Student: How does an antibody grip a largely helical surface where lysines and arginines sit beside glutamates, so that a charge suited to one neighbor may repel the next? The target is competence protein ComEA from Oceanospirillales, possibly a single domain of it. The binder is an Fv with a heavy chain (HC) and a light chain (LC).

Target: MIKHFFTALLVLILSTSSMAFAEGKSAKININTASAKTLDKELKYVGETIAKRIVEYRRKHGNFSSIEELSNVRGIGKKVVEANKKNVVVQ

Starting design: VH: QVQLVQSGAEVKKPGASVKVSCKGSGYTFTHHFIHWVRQAPGQRLEWIGEILPKNGTTKYNQKFKGRVTLTVDISASTAYMELSSLRSEDTAVYYCARLNDSDVLDIWGQGTLVTVSS VL: DVVMTQSPLSLPVTPGEPASISCRSSQSLLTEFGDNDLNWYLQKPGQSPQLLIYGASNRFSGVPDRFSGSGSGTDFTLKISRVEAEDVGVYYCMQDYDDPWTFGQGTKVEIK

Folding the sequences together gives this model.
């Protein structure tokens, strides 16, 4: 009786923890497709002005070929790239 | 004063290569893309590609892929465009231009005439 | 590639008269920010291109206010309110919306 209750509760907790963890860390940001609003919201040290520049850069200069190419955007330096590189992908 | 100064006119035979230089002055050379554009006699301007001097990032018009190479010498504040396997249709004036902080080409070099003739 | 189409291709004018040049793009140049990635250049005889208008309607620094740009999406116009002798040359529209960047055929403005 107690073992079944603990097993069911453990599965539920793991399921909710996985979903909550996945929601908190689930999606990396694709800098070649993300909207300016998403970039503003999700990238550290990136506000509305910088997010607009990212979108304009990838359209005018072609898609980013690496995460490091973000530093070619005015207002993005190596510190900003390092702060975001684990949460960003190019595709 | 902000300036782009290009190397002089060149006459080449088909199959040869040409390397045009573009020296920037009066601004921070490393912080601005240099674009290359050509104009054949009596024809519209044609975009070739771009380079960012601070790290050598390049993008090319696919039409020229494999024949054009853009490089920089930061210490000389000079960008270079090399075009290989020249043909008569490559006869044109070649321009370099600087991308400004508003993302427009605001300063242009004086142009370099490249003539390809047999 | 985005195709840029200008009209007219030749525009003889009398000094002091207005001039109007049309540019049409094969796709919209209107960004999600409400900007249009359309620029106008003047190439005077024997010179390199010089920037006149950027973002469809923004006059570049030092450009006389007789030059104005308008339009959005696929249809754009450059106007010269009173043509002066120094305005002769070939006018190009250019899109920097999509790679590769492309120019119109040019409109040759000359004094008749």
């Amino acid at each position: 009786m107690i073992k079944h209750f603990f097993t069911a509760l453990l599965v539920l907790i793991l399921s909710t923890s996985s979903m909550a963890f996945a929601e908190g860390k689930s999606a990396k940001i694709n800098i070649n497709t993300a909207s300016a609003k998403t970039l503003d919201k999700e990238l550290k040290y990136v506000g509305e002005t910088i997010a607009k520049r990212i979108v304009e850069y990838r359209r005018k200069h072609g898609n980013f070929s690496s995460i490091e190419e973000l530093s070619n955007v005015r207002g993005i330096g190596k510190k900003v790239v390092e702060a975001n590189k684990k949460n960003v992908v190019v595709q | 004063q902000v300036q782009l100064v290009q190397s002089g006119a060149e006459v080449k035979k088909p199959g040869a290569s040409v390397k045009v230089s573009c020296k920037g002055s009066g601004y921070t050379f490393t912080h601005h893309f240099i674009h290359w554009v050509r104009q054949a006699p009596g024809q519209r301007l044609e975009w070739i590609g771009e380079i960012l001097p601070k790290n050598g990032t390049t993008k090319y018009n696919q039409k020229f892929k494999g024949r054009v190479t853009l490089t920089v010498d930061i210490s000389a504040s000079t960008a270079y465009m090399e075009l290989s396997s020249l043909r008569s249709e490559d006869t044109a004036v070649y321009y370099c231009a600087r991308l400004n902080d508003s993302d427009v080409l605001d300063i242009w070099g004086q142009g370099t005439l490249v003539t390809v003739s047999s | 590639d985005v195709v840029m189409t200008q009209s007219p291709l030749s525009l003889p004018v009398t000094p002091g008269e207005p001039a109007s040049i049309s540019c049409r793009s094969s796709q919209s140049l209107l960004t999600e920010f409400g900007d249009n990635d359309l620029n106008w250049y003047l190439q005077k005889p024997g010179q390199s291109p010089q920037l006149l208008i950027y973002g469809a309607s923004n006059r570049f620094s030092g450009v006389p206010d007789r030059f104005s740009g308008s339009g959005s999406g696929t249809d754009f116009t450059l106007k010269i309110s009173r043509v002066e002798a120094e305005d002769v040359g070939v006018y190009y529209c250019m899109q920097d919306y999509d790679d590769p960047w492309t120019f119109g055929q040019g409109t040759k403005v000359e004094i008749k």

Tutor: It has to balance charge pairing with packing. All structures and binding effects here are computed predictions, not measurements. Numbering runs sequentially along each chain and follows no antibody scheme.

Student: In which direction does HC D103->I, in CDR-H3, push binding?

Tutor: Sharply downward, in the prediction. The aspartate forms a salt bridge with target R74, despite lying near the like-charged E56. Isoleucine cannot make that bridge, which may be why this mutant has no reliable bound arrangement.

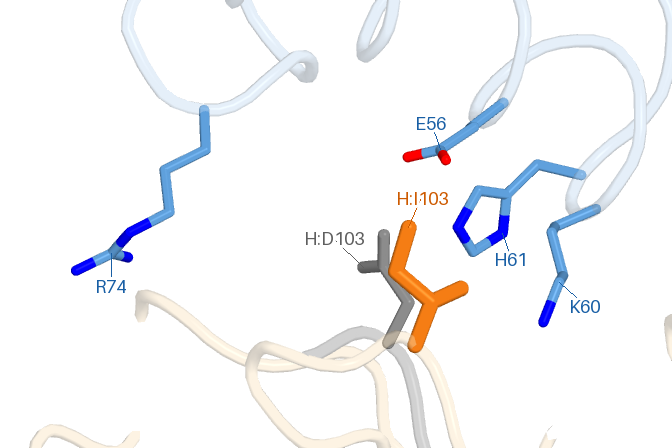
HC D103->I near target E56, K60, H61 and R74, with the old side chain gray, the new one orange and target residues blue. Dashes in these pictures mark polar contacts in a single prediction; the description keeps to bonds found in a majority of the models.

Student: Does LC D98->R, in CDR-L3, cost us any binding?

Tutor: No, it gains predicted binding and becomes the running best. Aspartate only grazes target R59, whereas arginine packs against it. Charge pairing would suggest the opposite result, so the longer side chain's reach may matter more.

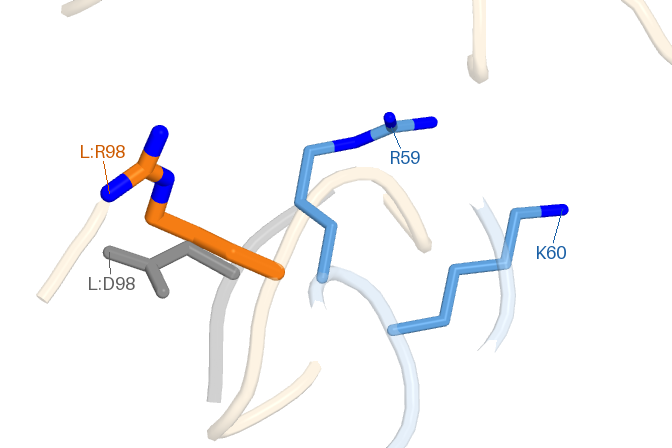
LC D98->R with target R59 and K60.

Student: Does HC K59->Q, in CDR-H2, make the binder stickier?

Tutor: No, it is predicted to be far less sticky. The lysine forms a salt bridge with target E69 and a hydrogen bond to the backbone of N63. With glutamine, the binder cannot be placed with confidence. An amide can still donate hydrogen bonds, so the missing charge is a likely cause.

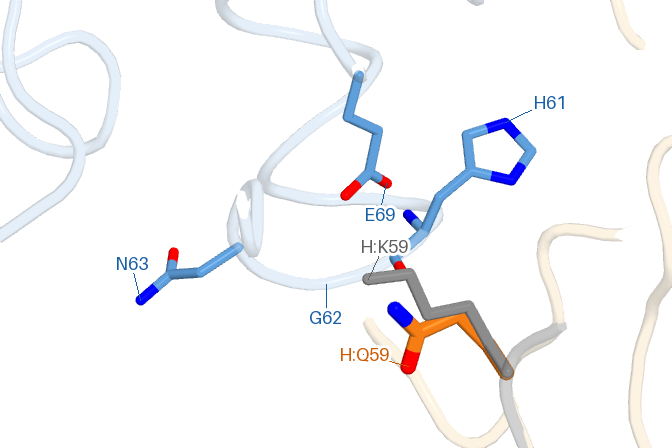
HC K59->Q, overlaid on the earlier pose, with target H61, G62, N63 and E69.

Student: Where does HC F33->Q, in CDR-H1, stand relative to the running best?

Tutor: Far behind, as computed. The phenylalanine rests against target Y57 and H61, and the glutamine mutant finds no convincing fit. A flexible, polar side chain is probably a poor substitute for a flat face against those rings.

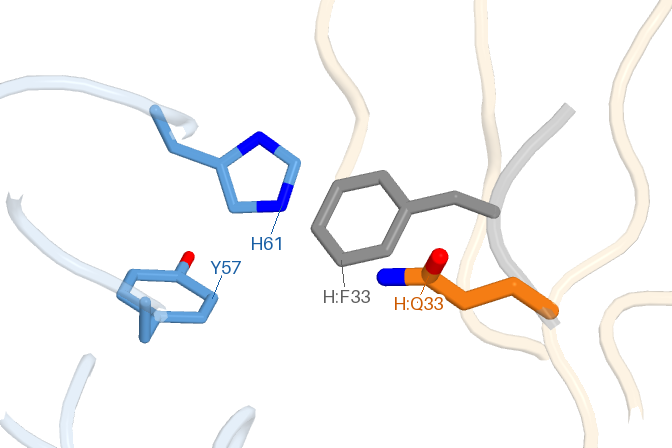
HC F33->Q with target Y57 and H61.

Student: Which way does HC F33->T, together with LC Y97->Q in CDR-L3, push binding?

Tutor: Steeply downward, by prediction. This removes both the ring against target Y57 and H61 and the tyrosine that lies along target R59 while hydrogen-bonding to it through its own backbone. No dependable complex emerges. Lost aromatic packing is a plausible cause, but we cannot divide the blame.

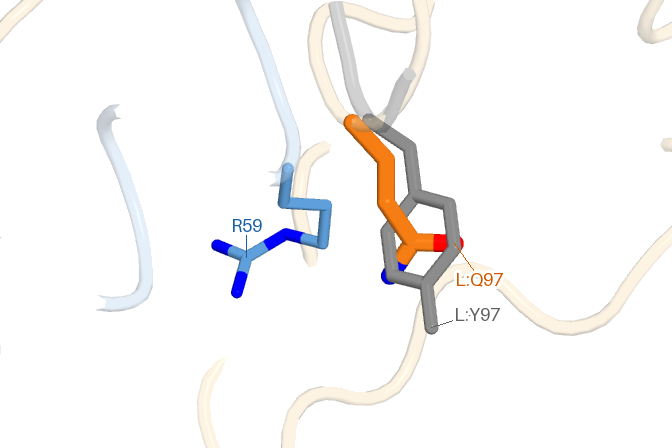
LC Y97->Q with target R59.

Student: Is there a cost to combining HC H31->D, in CDR-H1, with LC D96->N, in CDR-L3?

Tutor: No, predicted binding improves, and both changes carry forward. Neither residue at HC 31 makes a lasting target contact. LC 96 gives up its salt bridge and now just brushes target K60, which pairs with HC D103 instead. That exchange may help, though neither change is tested alone.

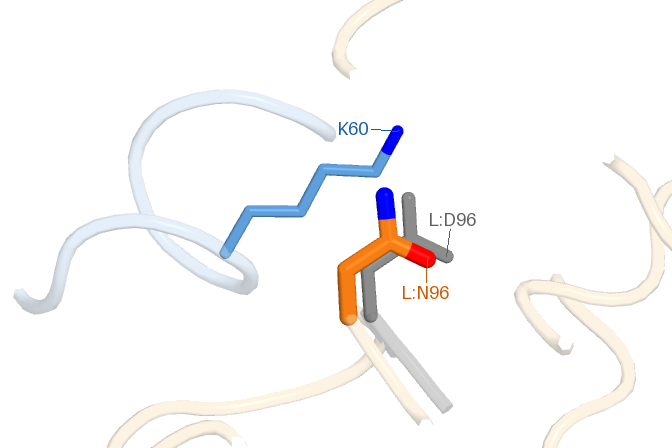
LC D96->N with target K60.

Student: Is the binder stickier with LC F33->Y, in CDR-L1?

Tutor: No, modelled binding is much weaker. The phenylalanine nestles against target A36, K52, V55 and E56, but the tyrosine mutant has no trustworthy placement. Perhaps the added hydroxyl lacks room or a hydrogen-bond partner. Even a conservative change can be expensive at a packed position.

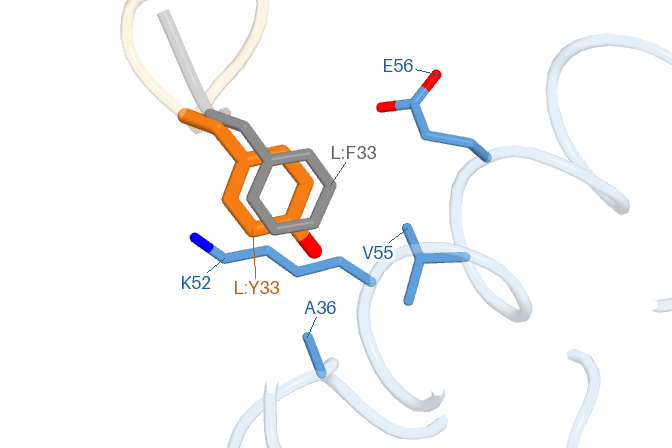
LC F33->Y with target A36, K52, V55 and E56.

Student: Where does a mutant with LC D37->W, in CDR-L1, and LC R98->D rank?

Tutor: Far behind the running best in predicted binding. LC D37 bridges to target R59 and K60. The mutant sits differently, with tryptophan against target K52 and E56 and hydrogen-bonded to the latter. LC 98 goes from skimming target R59 and K60 to placing a negative charge near E48. Both the lost bridges and that repulsion could contribute.

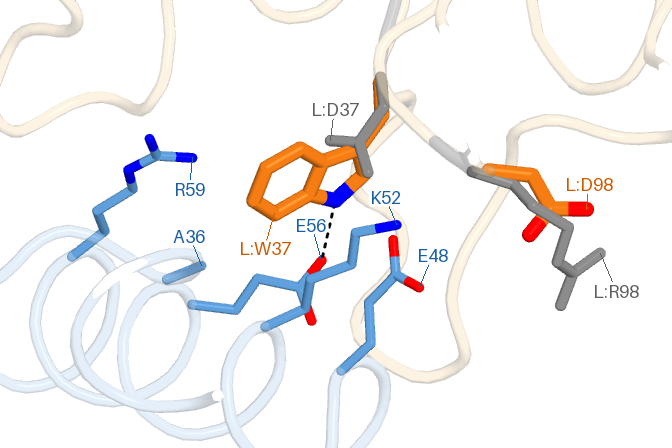
LC D37->W and R98->D, with the old binder overlaid on the new pose, near target E48, K52, E56 and R59.

Student: In which direction does LC E32->Y, in CDR-L1, move binding?

Tutor: Upward in the prediction, so it joins the running best. Glutamate hardly reaches target A36 and V55. Tyrosine packs against both, plus K52 and E56, and its backbone hydrogen-bonds to E56. The ring probably suits the small nonpolar residues and the carbon stems of the charged ones.

Elsewhere, LC F33 gains packing with target R53, LC N96 gains a backbone hydrogen bond to target K60, and LC D37 comes close to the like-charged target E56. HC F33 leaves target Y57, HC K54 loses its bond to the target's S71 backbone, and HC D103 loses its bridge to target K60.

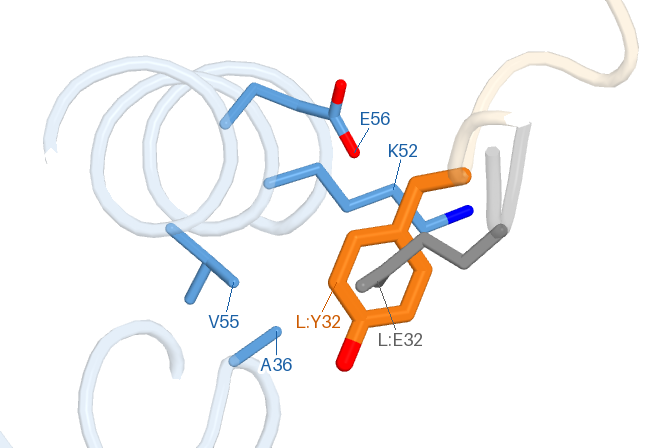
LC E32->Y, with the old binder overlaid on the new pose, near target A36, K52, V55 and E56.

Student: Does LC N96->E cost us anything?

Tutor: Yes, predicted binding falls, so asparagine stays. Its backbone hydrogen bond to target K60 gives way to a salt bridge, which sounds favorable and does not explain the loss. With LC D37 already serving that lysine, another acid may not repay the cost of shedding its water.

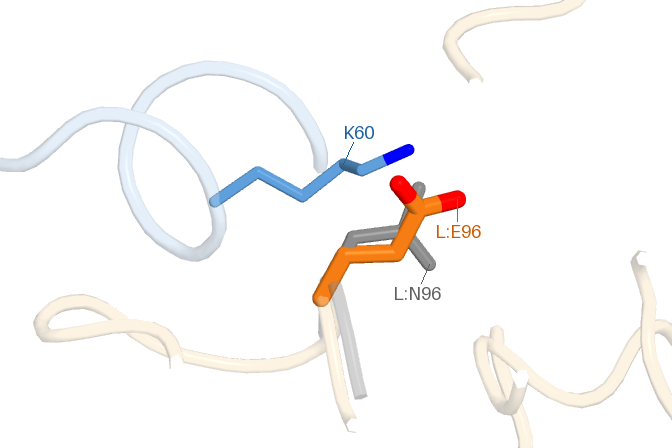
LC N96->E with target K60.

Student: Does LC D99->P, in CDR-L3, make the binder stickier?

Tutor: Yes, stickier as modelled, and the change is kept. Aspartate makes a backbone-to-backbone hydrogen bond with target R59 and contacts H61 and G62. Proline sits against target K60 and H61 instead, and LC N96 loses its backbone bond to K60. A snugger fit or a stiffer loop may outweigh the lost bonds.

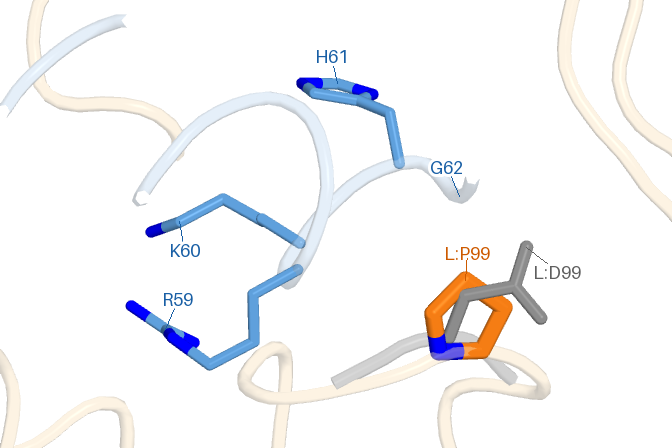
LC D99->P with target R59, K60, H61 and G62.

Student: How does HC L99->D, in CDR-H3, paired with LC F33->S compare with the running best?

Tutor: It is predicted to trail by a wide margin. HC L99 only brushes target H61, while LC F33 packs against target K52, R53 and E56. Neither replacement holds a steady contact. Losing the ring looks the likelier cause, but the new acid could also hurt.

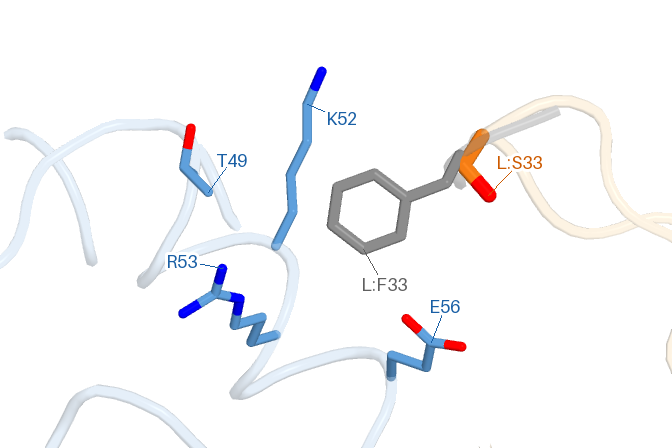
LC F33->S with target T49, K52, R53 and E56.

Student: Which way does HC D103->I push binding in the present design?

Tutor: Nowhere much; predicted binding stays put, and aspartate is retained. Both residues pack against target K60, although LC W101 loses its own packing there in the mutant. The aspartate no longer bridges to target R74, which may explain why a change that was so damaging earlier is now tolerated.

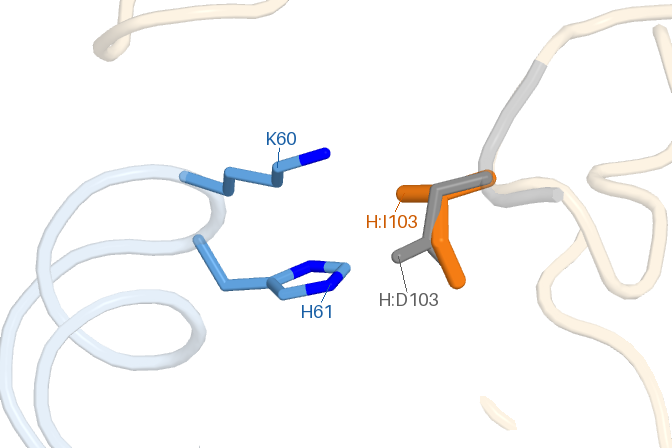
HC D103->I with target K60 and H61.

Student: Do we lose anything with HC N55->K, in CDR-H2?

Tutor: Yes, computed binding weakens. Asparagine hydrogen-bonds to target N72, while lysine bonds to S71 instead, and HC K59 stops packing against target H61. The short, neutral amide seems the better match for this spot.

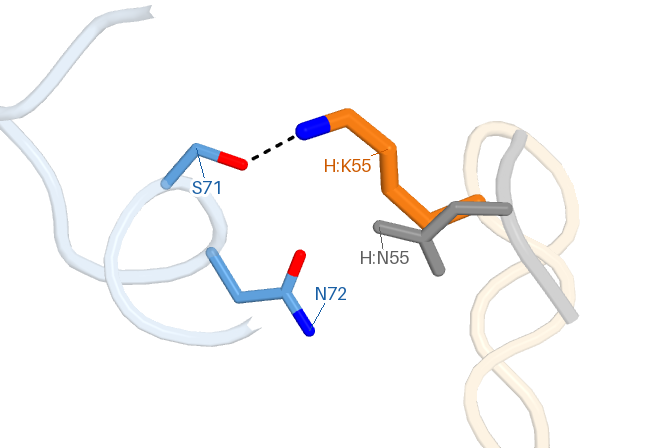
HC N55->K with target S71 and N72.

Student: Does LC R98->Q make it stickier?

Tutor: No, it is expected to be about equally sticky, so arginine remains. In this design arginine only lightly touches target R59, and glutamine packs against it. The earlier gain therefore may have come from replacing the short, acidic aspartate, with no need for a positive charge.

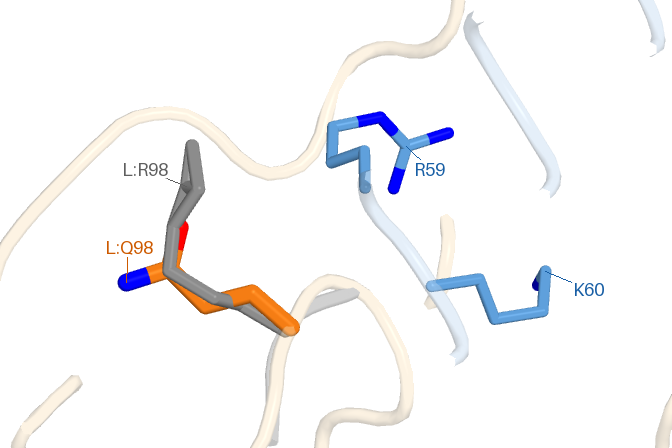
LC R98->Q with target R59 and K60.

Student: Where does LC P99->Y stand?

Tutor: Behind the running best, by prediction. Tyrosine trades proline's packing against target K60 and H61 for H61 and G62, and restores the backbone bond with R59. LC N96 regains its bond to target K60, and HC K59 bonds to the backbones of target H61 and G62. However, HC K59 loses packing with H61, as does HC D103 with K60. Proline's shape again appears to count for more than extra hydrogen bonds.

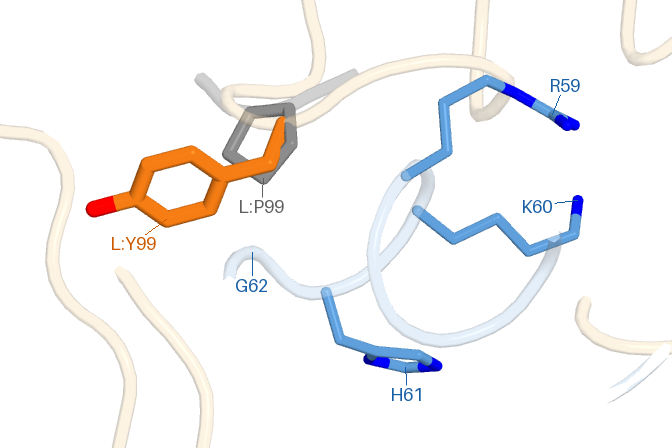
LC P99->Y with target R59, K60, H61 and G62.

Student: In which direction does HC E50->K, in CDR-H2, push binding?

Tutor: Downward, as modelled. Both side chains touch and hydrogen-bond to target H61, and lysine also bonds to its backbone. HC K59 gains a bond to target S65, and LC W101 reaches H61. But HC F33 and HC K59 lose their packing against H61, and HC L52 comes away from target N72. Disturbing these neighbors may be what costs binding.

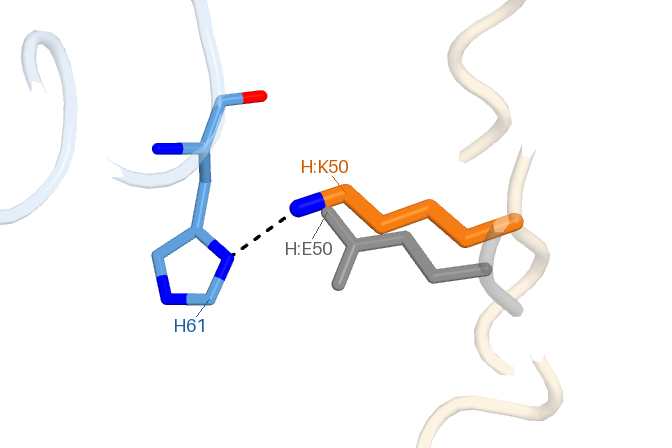
HC E50->K with target H61.

Student: Which design is best overall?

Tutor: The one carrying HC H31->D with LC E32->Y, D96->N, D98->R and D99->P. It is predicted to bind far better than the start, with a confidently modelled interface.

Final design: VH: QVQLVQSGAEVKKPGASVKVSCKGSGYTFTDHFIHWVRQAPGQRLEWIGEILPKNGTTKYNQKFKGRVTLTVDISASTAYMELSSLRSEDTAVYYCARLNDSDVLDIWGQGTLVTVSS VL: DVVMTQSPLSLPVTPGEPASISCRSSQSLLTYFGDNDLNWYLQKPGQSPQLLIYGASNRFSGVPDRFSGSGSGTDFTLKISRVEAEDVGVYYCMQNYRPPWTFGQGTKVEIK

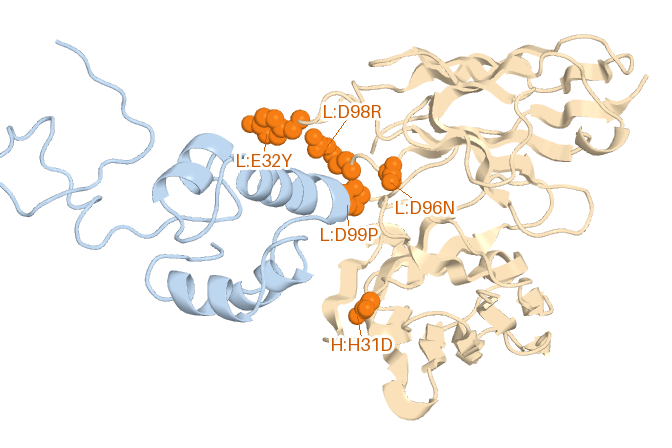
The whole final complex, with the target pale blue, the binder pale orange and side chains that differ from the start as orange spheres.

Student: What does this target want from a binder?

Tutor: The predictions favor aromatic rings along the target's K52 to E56 stretch, with tyrosine at LC 32 and phenylalanine at LC 33. Around target R59, K60 and H61, they favor acids at LC 37 and HC 50, supported by packing from LC Y97, P99 and W101 and HC F33. Lysine at HC 59 suits target E69, and asparagine at HC 55 suits target N72.

They disfavor acids at LC 96 and 98, tyrosine at LC 33 or 99, lysine at HC 50 or 55, and small polar replacements for the interface rings. HC 103 appears to need its charge only while it has a salt-bridge partner. An added salt bridge or hydrogen bond does not by itself improve predicted binding, so judge each one alongside the packing around it.